Nanobody design against a bacterial M67 family peptidase

A phenylalanine in a loop just past a short helix marked the site on this target, a bacterial M67 family peptidase. Beside it lay a tyrosine, a methionine and the aromatic face of another helix. The binder was a 115-residue nanobody. All structures and binding effects described here were predicted by computation, and none was measured in a laboratory.

Target sequence: MPDALWLSPAHLDAIIEHARIHKPLEACGILAGDGEGRVREVFLMDNAEHSPTLYMMDSREQFRVFDEIDREGLELVAIFHSHPHSPAVPSPRDCELAFYPDALYLIVSLMDEQPDCHAYRIVDNQVEEAEIVVTGEDELP

Starting nanobody: QVQLQESGGGLVQAGGSLRLSCAVSGITEPPNLMYWYRQAPGKQRELVAIINIFGIANYADSAKGRFTISRDNTKNTVYLQMDNLKPEDTAVYYCNAALGDDEYWGQGTQVTVSS

In silico complex, binder last:
């Protein structure tokens, strides 16, 4: 089965808006759901780096969000961040910071007026693109 | 003021082991990311390993399987265990900590591996 990130239009809209609000800085956050790539919740987070080329999720927020994911019986599905001025392709730094081989990495590029979104699996500095499937929550597999 | 102090370097024969330490002082919270870099004579500084606040690590290809980064957040210290050392591992090893918008570097510790 192809590797895929499943989310609703509402999830995607929230992610894009978060990225737009924070431009020209990188935005970031966490997508939680089931182990099949289906997103149930979006956690919009602060970028502790305040940087247009690097993101780092705030440490205290990370602890809080992961604890909440566990309490809800969910799992980490993906980590997202934005590229305000570059394509939706993982940078070398993004690969260095990809600590979770079982998660997908969703990148939202705002380089052009139309947002461009791509998802990846990053394991041992090897990048493979995953499919993004946008559908209603009731229609997720 | 934030200070990083490396220790544990020295001279070792090929096949041997060393454990480097880097103590971070002048901080109120553990750093989000801690790094080990190295720089051999005439070469660019290169990443060896990174560790996040949860203790999860990534490694450069040259370090995988031989080196282990770890951290103790109660001591604000990062470690690099280096096993099966080779002459090409000879370099000055630097620790680096990311704190908010800033990066801090240690002065480095020399590791020399003799054949």
């Amino acid at each position: 089965m192809p590797d895929a990130l499943w989310l609703s239009p509402a999830h995607l809209d929230a992610i894009i808006e978060h990225a737009r609000i924070h431009k020209p800085l990188e935005a970031c956050g966490i997508l939680a759901g089931d182990g099949e790539g289906r997103v149930r919740e979006v956690f919009l987070m602060d970028n502790a780096e305040h940087s247009p080329t690097l993101y780092m999720m705030d440490s205290r927020e990370q602890f809080r969000v992961f604890d909440e994911i566990d309490r809800e019986g969910l799992e980490l599905v993906a980590i997202f961040h934005s590229h305000p001025h570059s394509p939706a392709v993982p940078s070398p730094r993004d690969c260095e910071l990809a600590f979770y081989p079982d998660a997908l990495y969703l990148i939202v590029s705002l380089m052009d007026e139309q947002p461009d979104c791509h998802a990846y699996r990053i394991v041992d500095n090897q990048v493979e693109e995953a499919e993004i499937v946008v559908t209603g929550e009731d229609e997720l597999p | 003021q934030v200070q990083l102090q490396e220790s544990g370097g020295g001279l070792v024969q090929a096949g041997g082991s060393l454990r480097l330490s880097c103590a971070v002082s002048g901080i109120t919270e553990p750093p989000n990311l801690m790094y080990w870099y190295r720089q051999a004579p005439g070469k660019q500084r290169e990443l060896v390993a990174i560790i996040n606040i949860f203790g999860i690590a990534n490694y450069a290809d040259s370090a995988k399987g031989r080196f282990t980064i770890s951290r103790d957040n109660t001591k604000n210290t990062v470690y690099l265990q280096m096993d099966n050392l080779k002459p090409e591992d000879t370099a000055v090893y630097y620790c680096n900590a990311a704190l908010g918008d800033d990066e801090y570097w240690g002065q480095g510790t020399q590791v020399t591996v003799s054949s």

Numbering ran sequentially along each chain, without an antibody scheme. In the starting model, the nanobody's CDR2 covered target F99, Y100, F63 and F66, while CDR1 reached target M56 and CDR3 reached target H50. Each variant was built on the best design so far, called the parent, and all mutations were in the binder.

Variant 1. I53V and I56A shortened CDR2 residues that had rested on target F63 and on target F99 and Y100, respectively. In silico, affinity was on par with the parent, which was retained. V53 touched target S59 and F63, and A56 still reached both of its aromatic partners, suggesting that neither position needed the bulk of isoleucine.

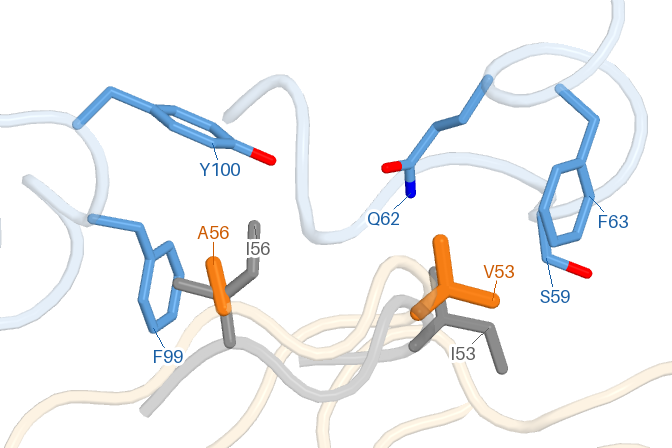
I53V and I56A near target S59, F63, F99 and Y100, with old side chains in gray, new ones in orange and target residues in blue. Each close-up shows one of several predicted models, with close polar atoms joined by dashes; the text follows the consensus of the predictions, so the two can differ.

Variant 2. I53F, F54L, N58D and A98V were combined. I53 had contacted target F63, and F54 target Q62, F63 and F66. N58 had hydrogen-bonded to the backbone of target E96 and A98, and the binder's own A98 had lain against target M56. The set was predicted to be very harmful to binding and was dropped. No reliable pose emerged. Aspartate may have been repelled by backbone carbonyls, or F53 may have been crowded, but no mutation was isolated.

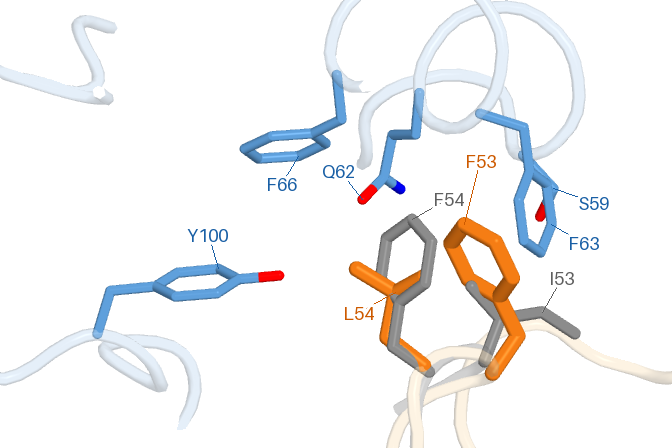
F54L and I53F overlaid on the parent's pose, with target Q62, F63 and F66.

Variant 3. F54T replaced the ring lying against target Q62, F63 and F66, and A57F enlarged a residue that grazed target F99. Swapping these in left a much weaker predicted binder, and the parent stayed. The complex could not be placed with confidence. Threonine was plausibly too short and polar to cover the aromatic patch.

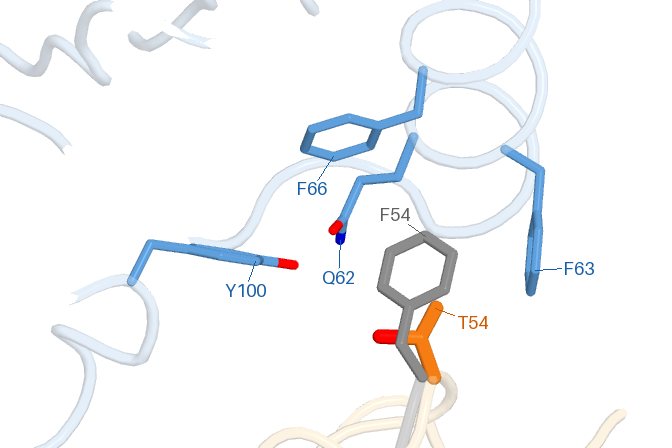
F54T overlaid on the parent's pose, with target Q62, F63, F66 and Y100.

Variant 4. N52V altered a residue set against target F99, and Y59M one that only brushed target N125. Modelled binding was sharply diminished, so neither was kept. With no dependable pose, the cause remained open, although valine lacked the hydrogen-bonding ability of asparagine and might have distorted CDR2.

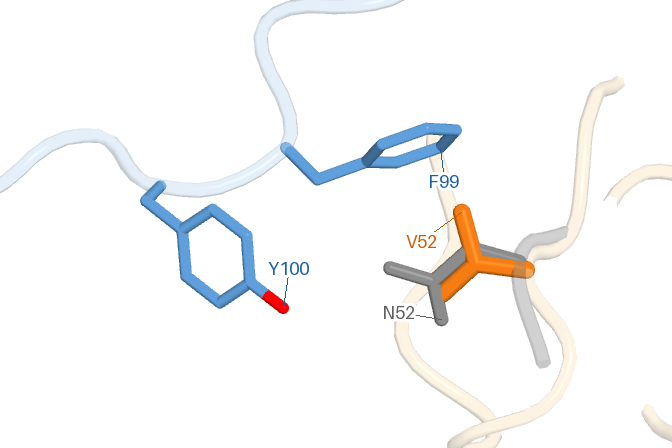
N52V overlaid on the parent's pose, with target F99 and Y100.

Variant 5. Y35D changed a CDR1 residue in faint contact with target R93, and F54I again replaced the ring on target Q62, F63 and F66. Computed affinity turned out far lower, and the pair was discarded. The binding mode was uncertain. Isoleucine, branched near the backbone like threonine, may have fitted position 54 poorly, though the new charge at 35 could also have been responsible.

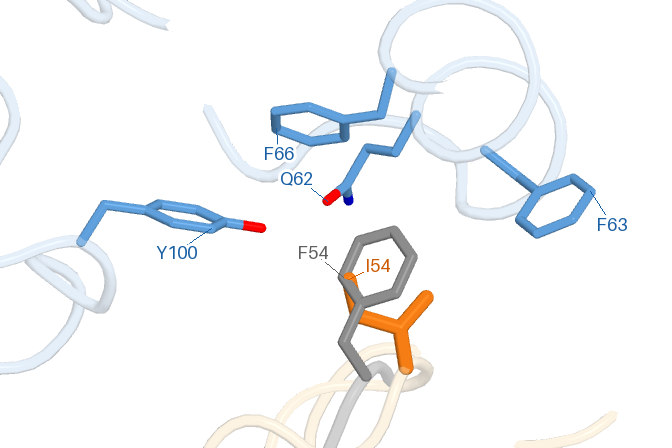
F54I beside target Q62, F63, F66 and Y100.

Variant 6. P31I, I53V, F54L and N58K came together. P31 had no stable contact, I53 and F54 had shared target F63, and N58 had bonded to the backbone of target E96 and A98. The combination was predicted to bind better and became the parent. K58 kept those bonds and added the backbone of target C95, while V53 spread over target S59, Q62 and F63. L54 retained the old ring's partners, and I31 skimmed target S59. Lysine's long, positive side chain probably suited the exposed carbonyls at the helix end, but the credit could not be divided.

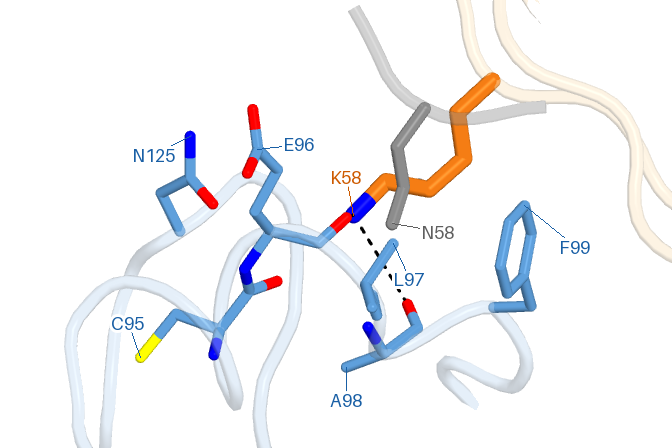
N58K with target C95, E96, A98 and F99.

Variant 7. M34Y changed a residue with no steady target contact, and I56A again trimmed the one on target F99 and Y100. In silico, affinity improved, and both were carried forward. A56 held both rings and K58 settled against target E96, although binder N32 lost a hydrogen bond to the backbone of target M57. Y34 made no steady contact either, so any contribution from it was presumably indirect.

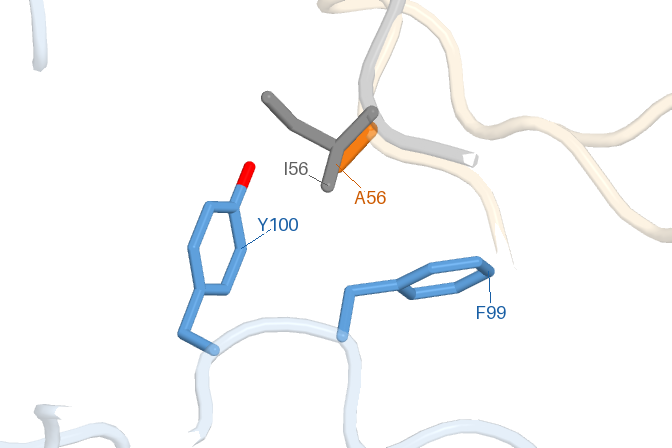
I56A next to target F99 and Y100.

Variant 8. P30M, V53Y, A56F and K58L were introduced. P30 had lightly touched target S59 and F63, V53 had sat on target S59, Q62 and F63, A56 on target F99 and Y100, and K58 had bonded to the helix end. For modelled binding the set was strongly detrimental, and it was rejected. No trustworthy pose was found. Leucine could not reproduce lysine's hydrogen bonds, and the added rings may have overfilled the interface.

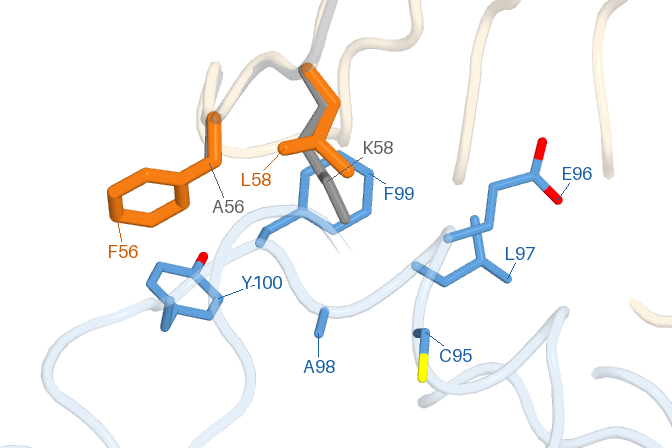
K58L and A56F overlaid on the parent's pose, with target C95, E96, F99 and Y100.

Variant 9. A57F and G100D altered peripheral residues: A57 had grazed target F99, and G100 target A48, E49 and M56. The swaps left an about equally good predicted binder and were not adopted. F57 remained marginal, and D100 came near the like charge of target D58. The tolerance of A57F here pointed to F54T as the likelier problem in variant 3.

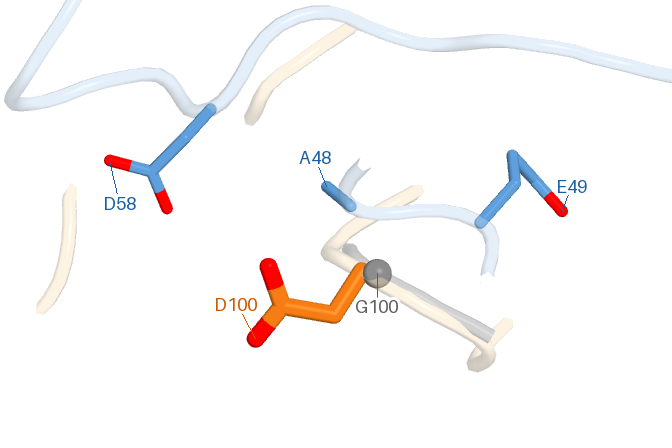
G100D near target A48, E49 and D58.

Variant 10. E29I, I31R, I50F and K58Y were tested together. E29 had formed a salt bridge with target R60, I31 had skimmed target S59, I50 had lain on target E96 and F99, and K58 had bonded to the backbone of target C95, E96 and A98. Predicted binding was greatly diminished, and the parent stood. The pose was unreliable. Losing the lysine and crowding target F99 with rings were both plausible causes.

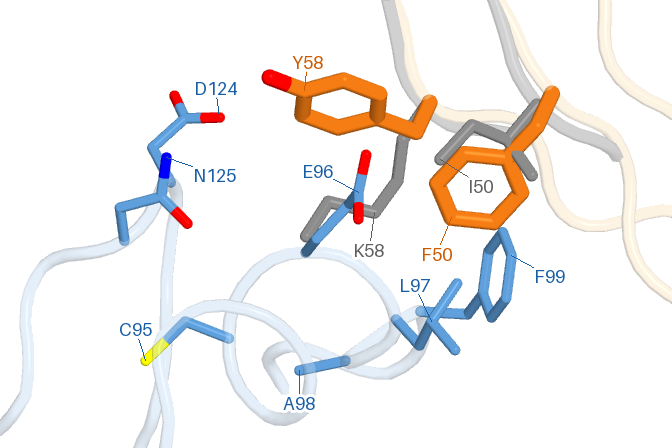
K58Y and I50F overlaid on the parent's pose, with target C95, E96, A98 and F99.

Variant 11. L54F restored the original residue against target Q62, F63 and F66, and A56G removed the methyl group on target F99 and Y100. Computed affinity came out much lower, and both were set aside. F54 kept the same partners, but G56 left Y100 and scarcely reached F99. Binder V53 lost target S59 and Q62, and binder K64 lost its salt bridge to target D124. Glycine may have loosened the loop, though the return to phenylalanine could have contributed.

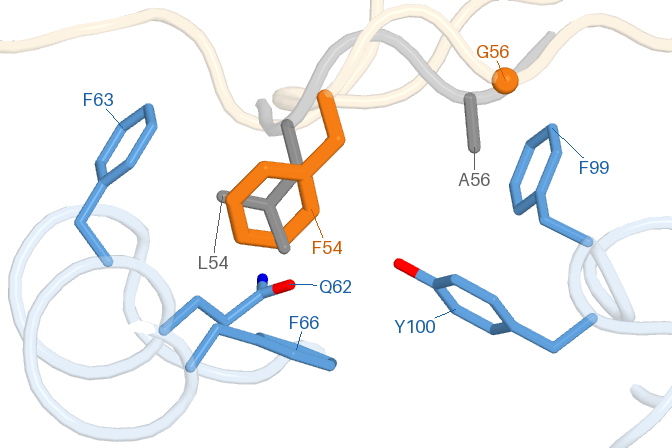
L54F and A56G with target F63, F66, F99 and Y100.

Variant 12. A98E and D101S changed CDR3, where A98 had brushed target M56 and D101 had hydrogen-bonded to target H50 while close to target E49. The variant was predicted to be on par with the parent, which remained. E98 formed a salt bridge with target R93 but approached E49, and S101 gave up the H50 bonds along with the nearby like charge. Gains and losses may have cancelled.

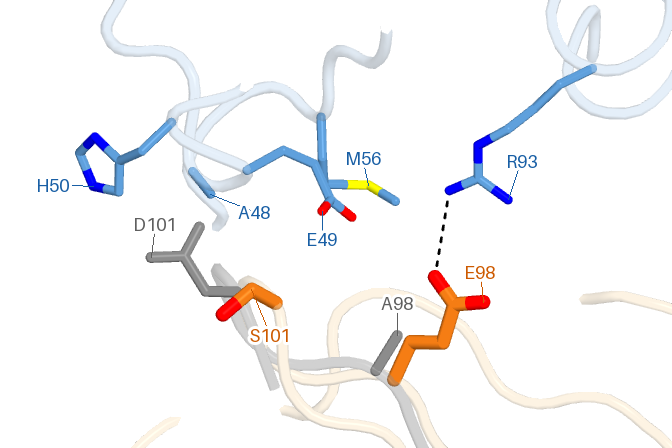
D101S and A98E with target E49, H50, M56 and R93.

Variant 13. I31L and I50L exchanged isoleucines that had, respectively, skimmed target S59 and rested on target E96 and F99. In silico, affinity matched the parent's, and neither was retained. L31 had no steady contact and L50 kept only F99. New hydrogen bonds from binder N32 to target Q62 and from binder Y35 to target E96 may have compensated.

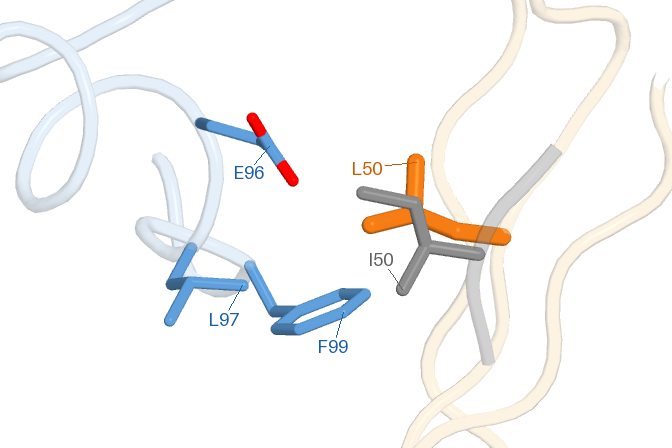
I50L with target E96, L97 and F99.

Variant 14. P30I replaced the proline in light contact with target S59 and F63, and A98D the alanine brushing target M56. The pair was predicted to benefit binding and gave the new parent. I30 leaned on target F63, and D98 on target M56 despite the nearby E49. Binder N32 regained its bond to the backbone of target M57, while binder E29 lost its salt bridge to target R60. Better coverage of these hydrophobic residues was a likely explanation, though neither mutation was tested alone.

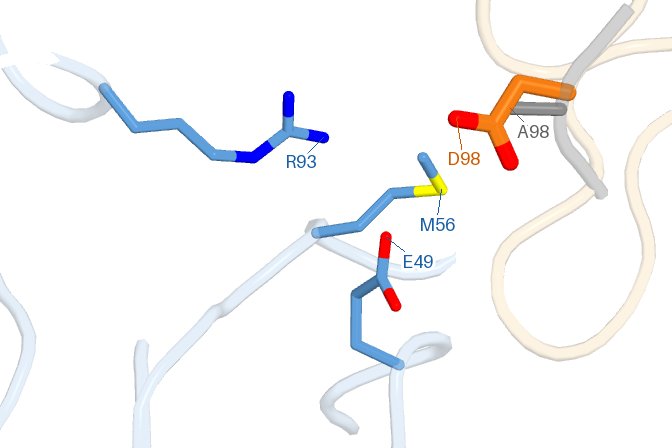
A98D with target E49, M56 and R93.

Variant 15. N52D charged a residue that lay on target F99 and hydrogen-bonded to target Y100, and D101M replaced the hydrogen-bond partner of target H50. These swaps left a weaker predicted binder and were not kept. D52 preserved its contacts, while M101 lay against H50 without bonding to it and made a backbone hydrogen bond to target A48. Binder V53 lost target S59, and binder L54 lost target Q62. Partly burying a charge at 52 may have been costly, and the H50 bond had seemed dispensable in variant 12.

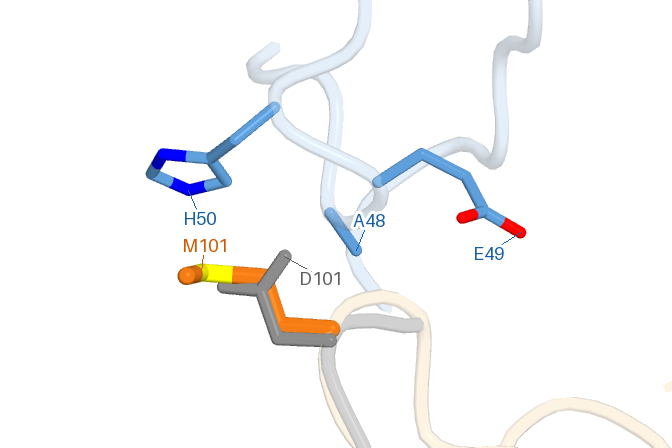
D101M with target A48, E49 and H50.

The best design overall was variant 14, carrying P30I, P31I, M34Y, I53V, F54L, I56A, N58K and A98D. It was predicted to bind far better than the starting nanobody, with a confidently modelled interface.

Final nanobody: QVQLQESGGGLVQAGGSLRLSCAVSGITEIINLYYWYRQAPGKQRELVAIINVLGAAKYADSAKGRFTISRDNTKNTVYLQMDNLKPEDTAVYYCNADLGDDEYWGQGTQVTVSS

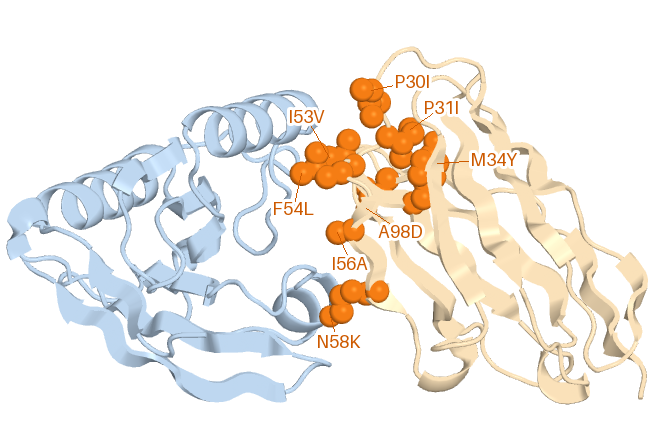
The whole final complex, with the target in pale blue, the binder in pale orange and side chains differing from the start as orange spheres.

The predictions favored enclosing target F99 with modest side chains: binder L33, isoleucine or leucine at 50, neutral asparagine at 52 and alanine at 56. On the helix bearing target F63, they favored the aliphatic I30, V53 and L54. Lysine at 58 suited the backbone of target C95 and E96, with binder N32 bonding to target M57 and S59, and binder K64 pairing with target D124. CDR3, facing target H50 and M56, was more tolerant. Although always tested in combination, the substitutions the predictions disfavored included aromatics at 50, 53, 56 or 58, threonine or isoleucine at 54, glycine at 56, valine or aspartate at 52, and aspartate or leucine at 58.